# Reading a minibinder interface with a dioxygenase ferredoxin

The starting design is an 81-residue minibinder that rests two helices and their connecting loop against the ferredoxin component of the naphthalene 1,2-dioxygenase/salicylate 5-hydroxylase system from Pseudomonadota. All structures and outcomes here are computed, with nothing measured in a lab.

Target: MSNWTDVAAEADLFEGAGIPVSPGGRDIALFAVEGEVFATDNLCTHGNARLCDGFVEGHEIECPFHQGRFDLRTGEATLPPCTQPIKVWPVKVEGGRVFLSLG

Starting design: RRYEKLPPRSRLRRALREALREVDPSLASPARIPFLVEMLYRGAAEGRKWFGGFSDASPALRRAGQEAVAEVFERELERAQ

The predicted pose of the binder on its target:
């Protein structure tokens, strides 16, 4: 529960864009939105697309290939063809670094 | 906002390739350029900005590539109007 893994420099985050990180070999996407950082699994649940390459709008990420969407805060699928939720990961930012709780 | 006219795809592809090679030749790959063109067109048609396409690059190259793409696309969109 209290295990936090350093995955990126805060400076590597760009508002409105996703970046991939691979802590422990997991493919995870980070997103910066309005001063907050969110993390999801990077592989879209609908198809073989990386969410880090999608469109970020508000607190939603749109898959680049089929335009399904997920809520970055909860992982809920919010627009077809995405119907299965995507996993989200707890995030904290300390000392200019981004940490994820991987379990 | 939406744009009334978009640059020809061949022109955008060429401009992106040239600009990315100036940043680093590895960014101007045959797989990346067509993907950039399609996502940028989709964004422009819908009035949405898009900043992806460099997930396979180091953080420094991602930043530089994204900046180069934004500059080129803005220039080409203005030219097309």
């Amino acid at each position: 529960m209290s295990n936090w893994t350093d995955v990126a420099a805060e400076a590597d985050l760009f508002e409105g864009a996703g970046i991939p990180v691979s802590p422990g070999g997991r493919d995870i996407a980070l997103f910066a939105v309005e001063g907050e950082v969110f993390a999801t699994d990077n592989l879209c649940t609908h198809g073989n697309a990386r969410l880090c390459d999608g469109f970020v709008e508000g607190h939603e990420i749109e898959c680049p290939f089929h335009q399904g969407r997920f809520d970055l805060r909860t992982g809920e699928a919010t627009l077809p063809p995405c119907t299965q939720p995507i996993k989200v990961w707890p995030v904290k930012v300390e000392g200019g670094r981004v940490f994820l709780s991987l379990g | 906002r939406r744009y009334e006219k978009l640059p020809p795809r061949s022109r955008l592809r060429r401009a992106l390739r040239e600009a990315l090679r100036e940043v680093d030749p590895s960014l101007a790959s045959p797989a990346r350029i067509p993907f950039l063109v399609e996502m940028l067109y989709r964004g422009a048609a819908e009035g949405r900005k898009w900043f992806g396409g460099f997930s396979d690059a180091s953080p420094a190259l991602r930043r530089a590539g994204q900046e180069a793409v934004a500059e080129v696309f803005e220039r080409e969109l203005e030219r097309a109007q």

On binder helix 2, F35 and M39 cover the target's P64, while R42 pairs with target E62. The binder's loop lays W50 against target F55 and hydrogen-bonds to target D53. Helix 3 reaches target D12, F14 and I19. Each mutant is made from and compared with the incumbent, the best design so far.

## F35H+R48K

Binder F35 lies against target D53 and P64, and R48 in the loop forms salt bridges with target E57 and E62. The mutant is a far poorer predicted binder, with no reliable placement. Polar histidine may cover the proline badly, though the swaps are not separated.

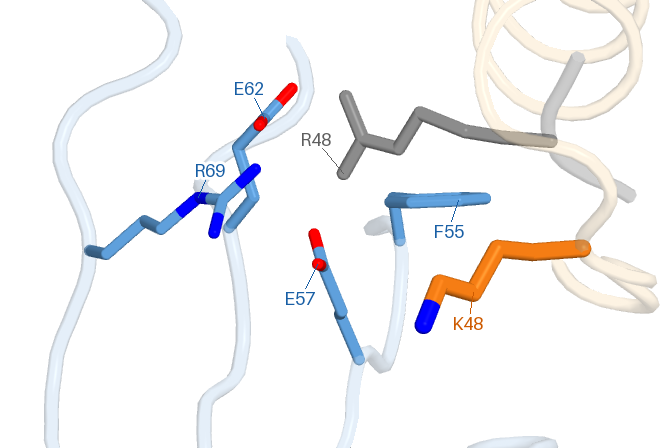
R48K beside target F55, E57, E62 and R69, with the old side chain gray, the new one orange and target residues blue. The close-ups each come from a single predicted structure, whose polar contacts are dashed; some don't hold up in repeat predictions, and the text doesn't count them.

## F35H+G52Y+S55L+Q66I

Here F35H joins swaps at binder S55, which hydrogen-bonds to target R50 and D53, and at the marginal contacts G52 and Q66. The predicted loss is large. With no dependable pose, the cause cannot be traced to one swap.

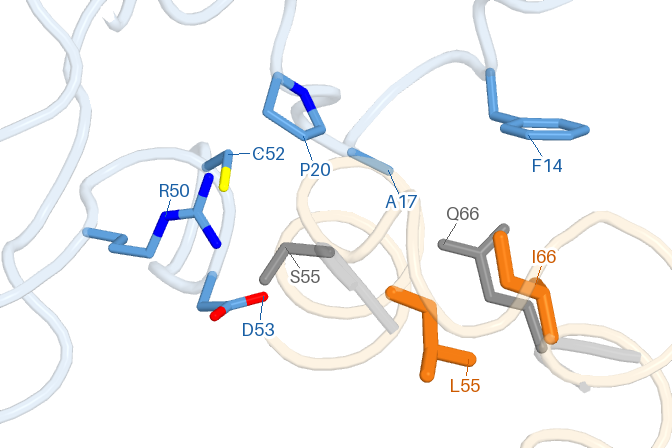
S55L and Q66I overlaid on the incumbent's pose, near target F14, P20, R50 and D53.

## F51L+G53I

In the binder loop, F51 grazes target E15 through A17, and the G53 backbone hydrogen-bonds to target D53. The pair is computed to be strongly unfavorable, leaving the pose uncertain. Branched isoleucine may not fit where glycine does.

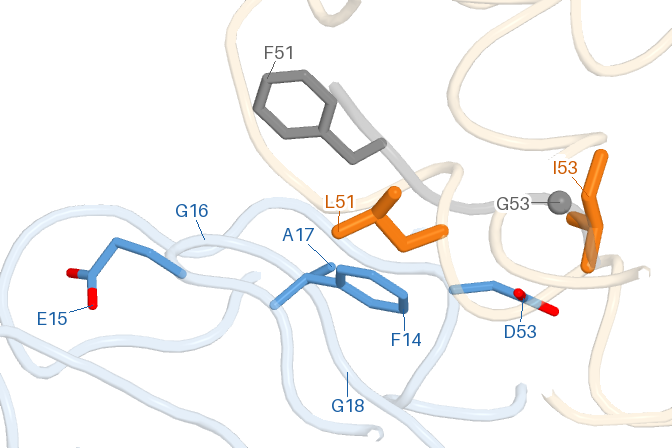
F51L and G53I overlaid on the incumbent's pose, near target E15, G16, A17 and D53.

## F35H+F54N

Two binder phenylalanines change: F35, over target P64, and F54, a loop residue that only brushes target D53. A large predicted loss follows, without a trustworthy pose. Every mutant carrying F35H has fared badly, which casts suspicion on it without isolating it.

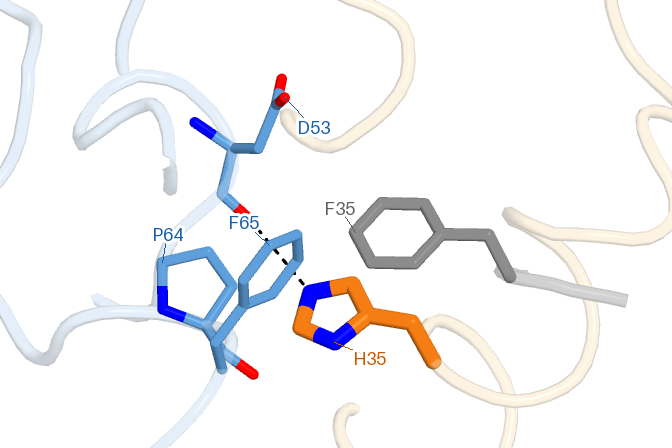
F35H beside target D53, P64 and F65.

## F51L+L61A

Binder F51 skims target E15 through A17, while L61 on helix 3 has no lasting contact. Predicted binding is essentially unchanged, and the incumbent stays. Leucine skims the same residues, although binder G53 loses its hydrogen bond. Tolerance of F51L here points to G53I as the likelier cause of that earlier loss.

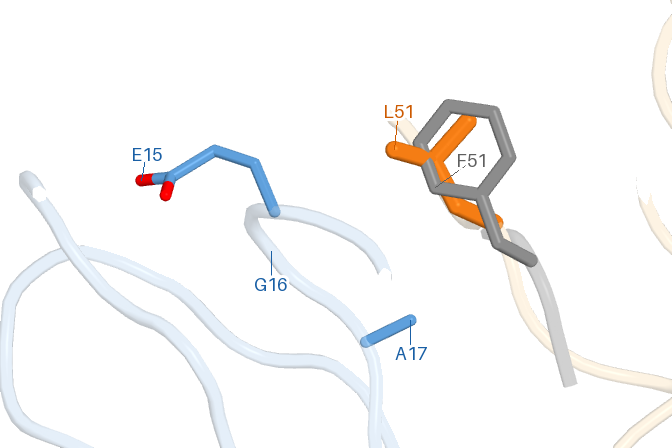
F51L beside target E15, G16 and A17.

## Q66R

On binder helix 3, Q66 only just reaches target F14 and A17. The swap is computed to be favorable and is carried forward. Arginine now lies against target F14, probably because its longer chain and flat guanidinium group cover an aromatic ring better.

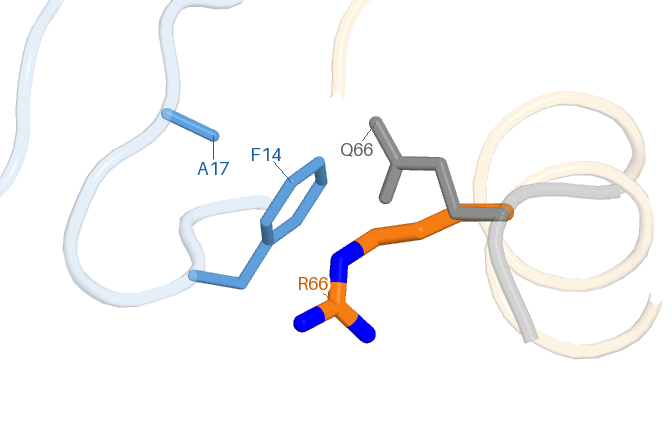
Q66R beside target F14 and A17.

## F35Y+P59T

In the incumbent, F35 meets target D53, P64 and F65, and P59 on helix 3 touches target D12. This is a much poorer predicted binder, with no settled pose. Burying a hydroxyl could be costly, as could giving up proline's rigidity.

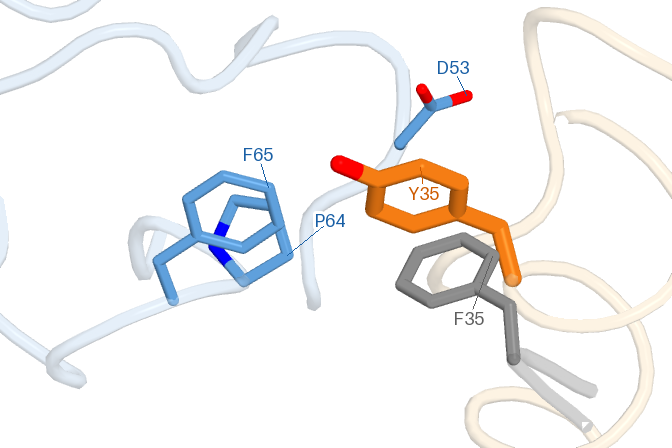
F35Y beside target D53, P64 and F65.

## R62K

Binder R62, on helix 3, leans on target I19. Lysine brings a large predicted loss, and the binder is no longer placed reliably. Since the charge is retained, arginine's reach or shape seems to be what matters.

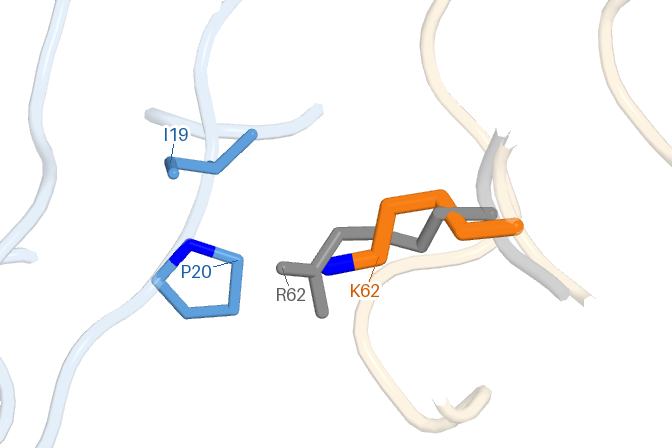
R62K beside target I19 and P20.

## F51Q+S55A

In the binder loop, F51 now contacts target F14, while S55 touches target P20 and hydrogen-bonds to target D53. The result is a predicted gain, and both swaps are kept. The new Q51 hydrogen-bonds to the backbone of target E15 and rests on target A17, while A55 meets target R50. A polar amide plausibly suits exposed backbone, but either swap could be responsible.

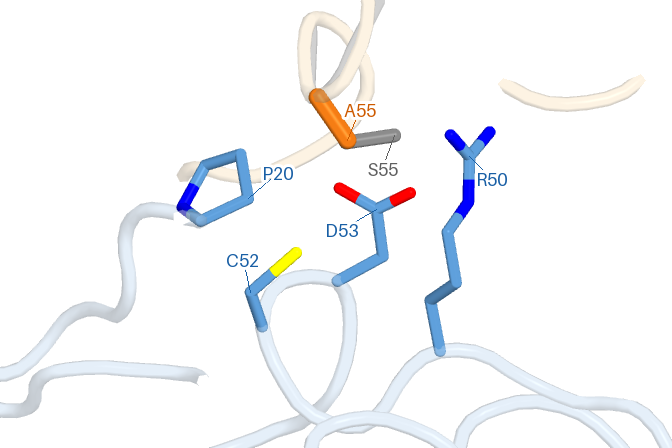
S55A beside target P20, R50, C52 and D53.

## D56G

Binder D56 makes only glancing contact with target R50. Glycine is computed to be highly unfavorable and yields no dependable pose. So faint a contact hardly explains this. Aspartate may instead steady the loop or provide longer-range charge attraction.

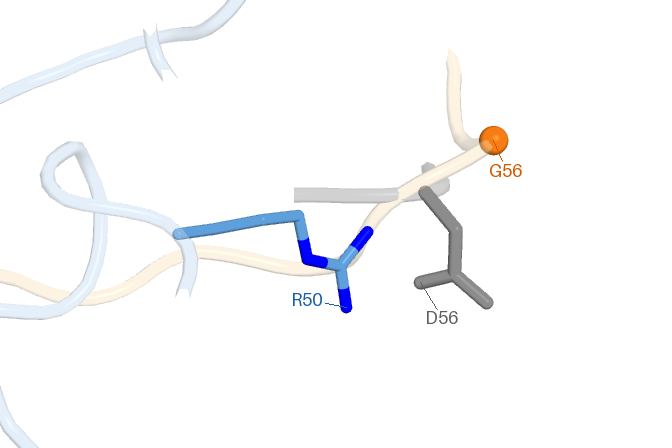
D56G overlaid on the incumbent's pose, near target R50.

## S10D+R14E

S10 and R14 sit on binder helix 1, without stable target contacts. The mutant is a better predicted binder and becomes the incumbent. Neither new residue engages the target, though binder R63 gains a hydrogen bond to the backbone of target L13. The effect is presumably indirect, perhaps through less repulsion within an arginine-rich helix.

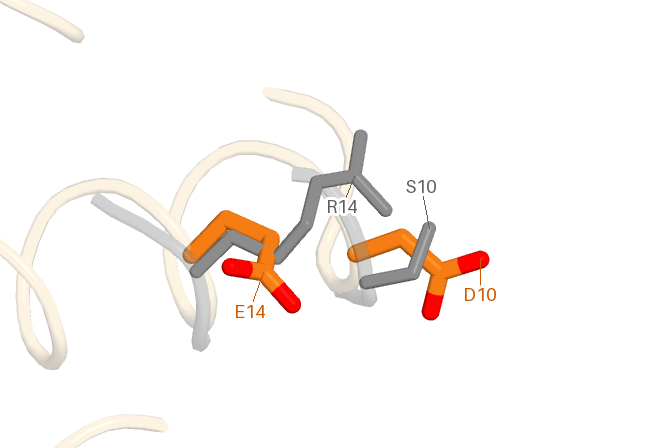
S10D and R14E, with no target residue close enough to draw.

## G53N

Binder G53 holds target D53 through its backbone. Asparagine produces a large predicted loss. It hydrogen-bonds to target D53 and the backbones of target G18 and C52, but binder Q51, A55 and R63 each lose a contact. Making room for a side chain apparently disturbs the surrounding fit, so new hydrogen bonds need not mean improvement.

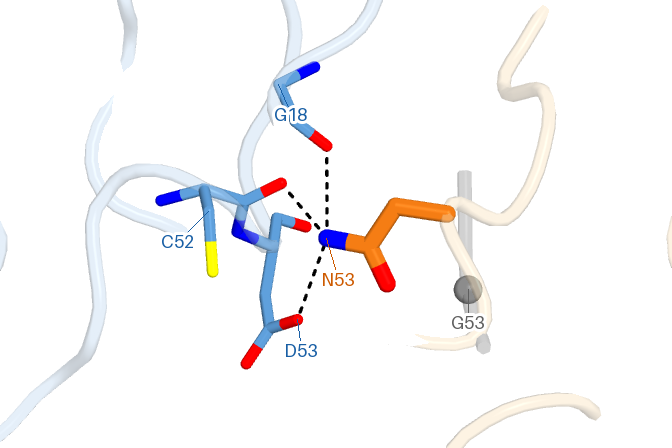
G53N near target G18, C52 and D53, with the old binder overlaid on the new pose.

## G53H

The same loop glycine, bonded to target D53, becomes histidine. This swap is computed to be strongly unfavorable, with no clear placement. Together with isoleucine and asparagine, it suggests that the position needs glycine's small size or backbone freedom.

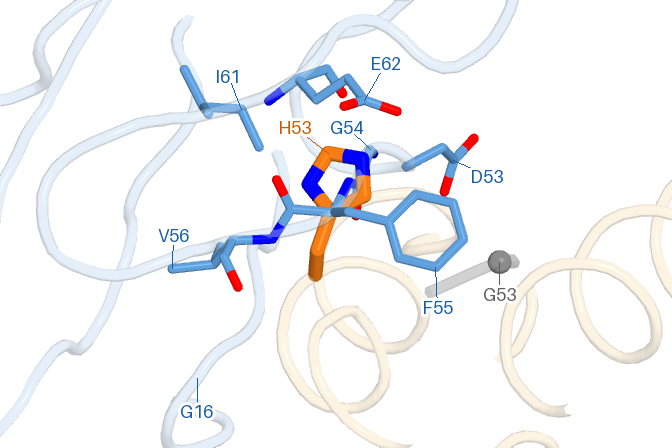
G53H overlaid on the incumbent's pose, near target D53, G54 and F55.

## F54N+R62F

Binder F54 brushes target D53, and R62 lies across target I19 and P20. The mutant is a far poorer predicted binder whose pose is unresolved. That fits a preference for arginine at position 62, although F54 may also support the loop.

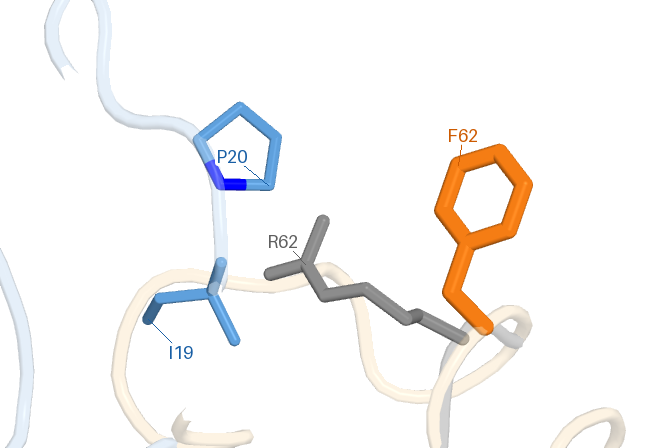
R62F overlaid on the incumbent's pose, near target I19 and P20.

## D56W+R63W

Binder D56 grazes target R50. On helix 3, R63 contacts target F14 and hydrogen-bonds to the backbones of target A11 and L13. The predicted loss is large, and no reliable pose emerges. Bulky tryptophans probably cannot fill these charged residues' roles.

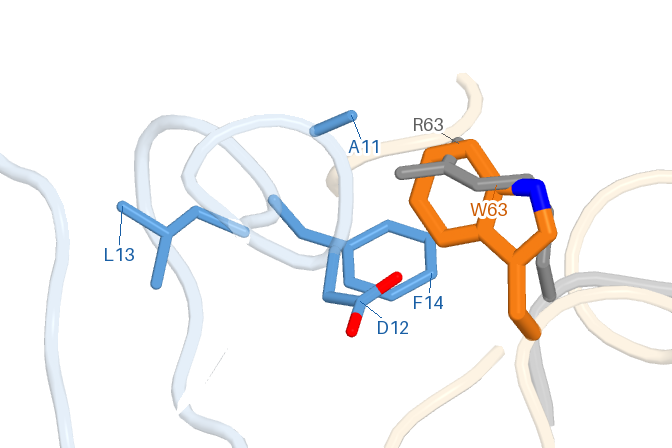
R63W overlaid on the incumbent's pose, near target A11, D12, L13 and F14.

## P34D+Y41R+R48K+L61A

Binder P34 and Y41 on helix 2 and L61 on helix 3 lack persistent target contacts, whereas R48 bridges to target E57 and E62. The combination is computed to be favorable, and all four swaps are kept. K48 retains the salt bridge to target E62 and still lies against target F55 and E57. Binder Q51 adds a hydrogen bond to the backbone of target G16, and P59 regains target D12, while binder A55, R62 and R63 each give up a contact. No swap can claim the credit, but R48K is tolerated here, further implicating F35H in the first mutant.

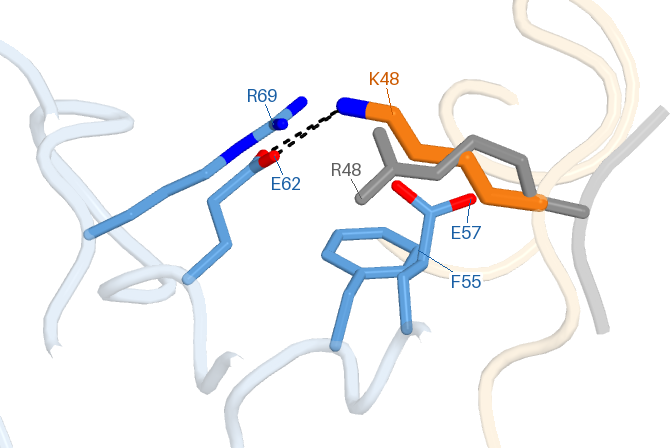
R48K beside target F55, E57, E62 and R69.

## E22Q+W50F+A55S+R66Q

Binder W50 touches target F55 and hydrogen-bonds to the backbone of target D53. Binder A55 and R66 meet target P20 and F14 respectively, while E22 on helix 1 has no steady partner. Together the swaps give a large predicted loss. F50 keeps the aromatic contact but lacks tryptophan's hydrogen-bonding NH, and binder Q51 loses its hold on target E15 through A17. Those losses probably outweigh new hydrogen bonds from binder S55 and R42, even with Q66 still touching target F14.

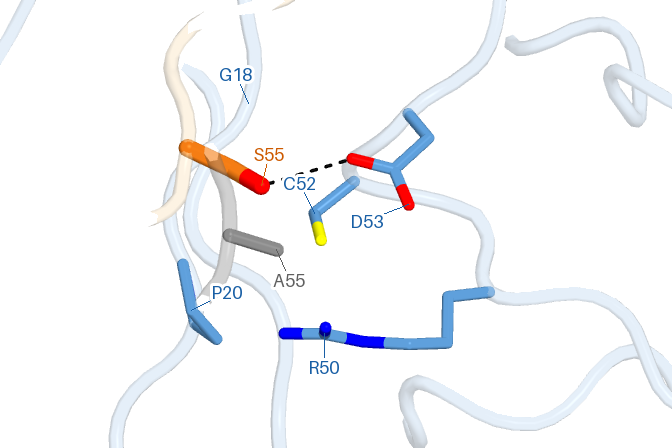
A55S beside target P20, R50, C52 and D53.

## K49G+R66A

K49 in the binder loop skims target F55, and R66 covers target F14. This mutant is a much poorer predicted binder and cannot be placed with confidence. Alanine may leave the ring uncovered, or glycine may loosen the loop.

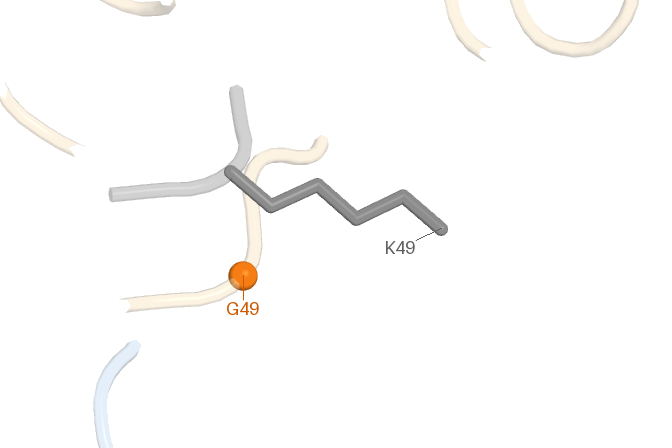
K49G, with no target residue close enough to draw.

## K49V+G53N+R62S+R63M

Binder K49 and G53 adjoin target F55 and D53 respectively. Binder R62 and R63 share target F14, with R62 also on target I19 and R63 salt-bridged to target D12. The set is computed to be very unfavorable, and its pose is uncertain. G53N was damaging alone, and removing both arginines may add to the harm.

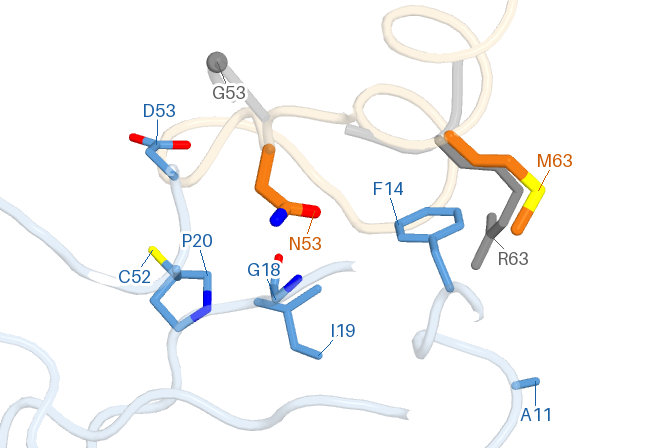
G53N and R63M overlaid on the incumbent's pose, near target A11, F14, G18 and D53.

## The final design and what the predictions favor

The best design carries S10D+R14E+P34D+Y41R+R48K+F51Q+S55A+L61A+Q66R and is a far better predicted binder than the start, with a confidently modelled interface.

Final design: RRYEKLPPRDRLREALREALREVDPSLASPARIDFLVEMLRRGAAEGKKWQGGFADASPAARRAGREAVAEVFERELERAQ

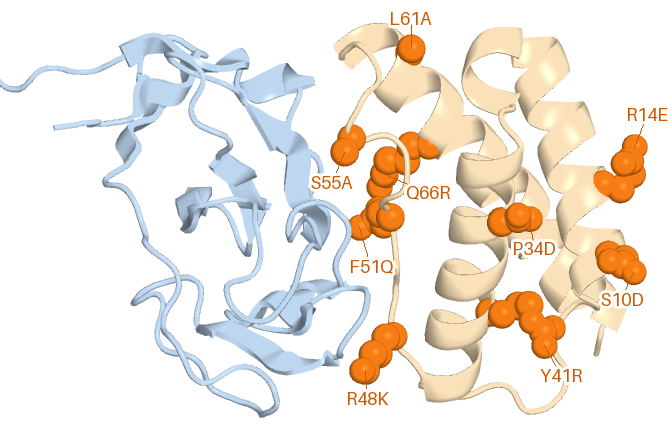
The final complex, with the target pale blue, the binder pale orange and side chains that differ from the start as orange spheres.

On binder helix 2, the predictions favor nonpolar F35 and M39 over target P64, with positive charge from R42 and loop position 48 facing target E62. M39 and R42 were never swapped, so their case rests on contacts alone.

The favored loop has W50 to combine packing with a backbone hydrogen bond, Q51 to reach the backbone of target E15 and G16, glycine at 53, a small residue at 55 and aspartate at 56. On helix 3, arginines at 62, 63 and 66 gather around target F14. An acidic pair on helix 1 also appears to help indirectly.

The predictions argue against adding a side chain at binder position 53, replacing D56 with glycine, or exchanging R62 even for lysine. Polar rings at binder position 35 and removal of W50 or R63 also look unfavorable, though that evidence comes only from combined swaps.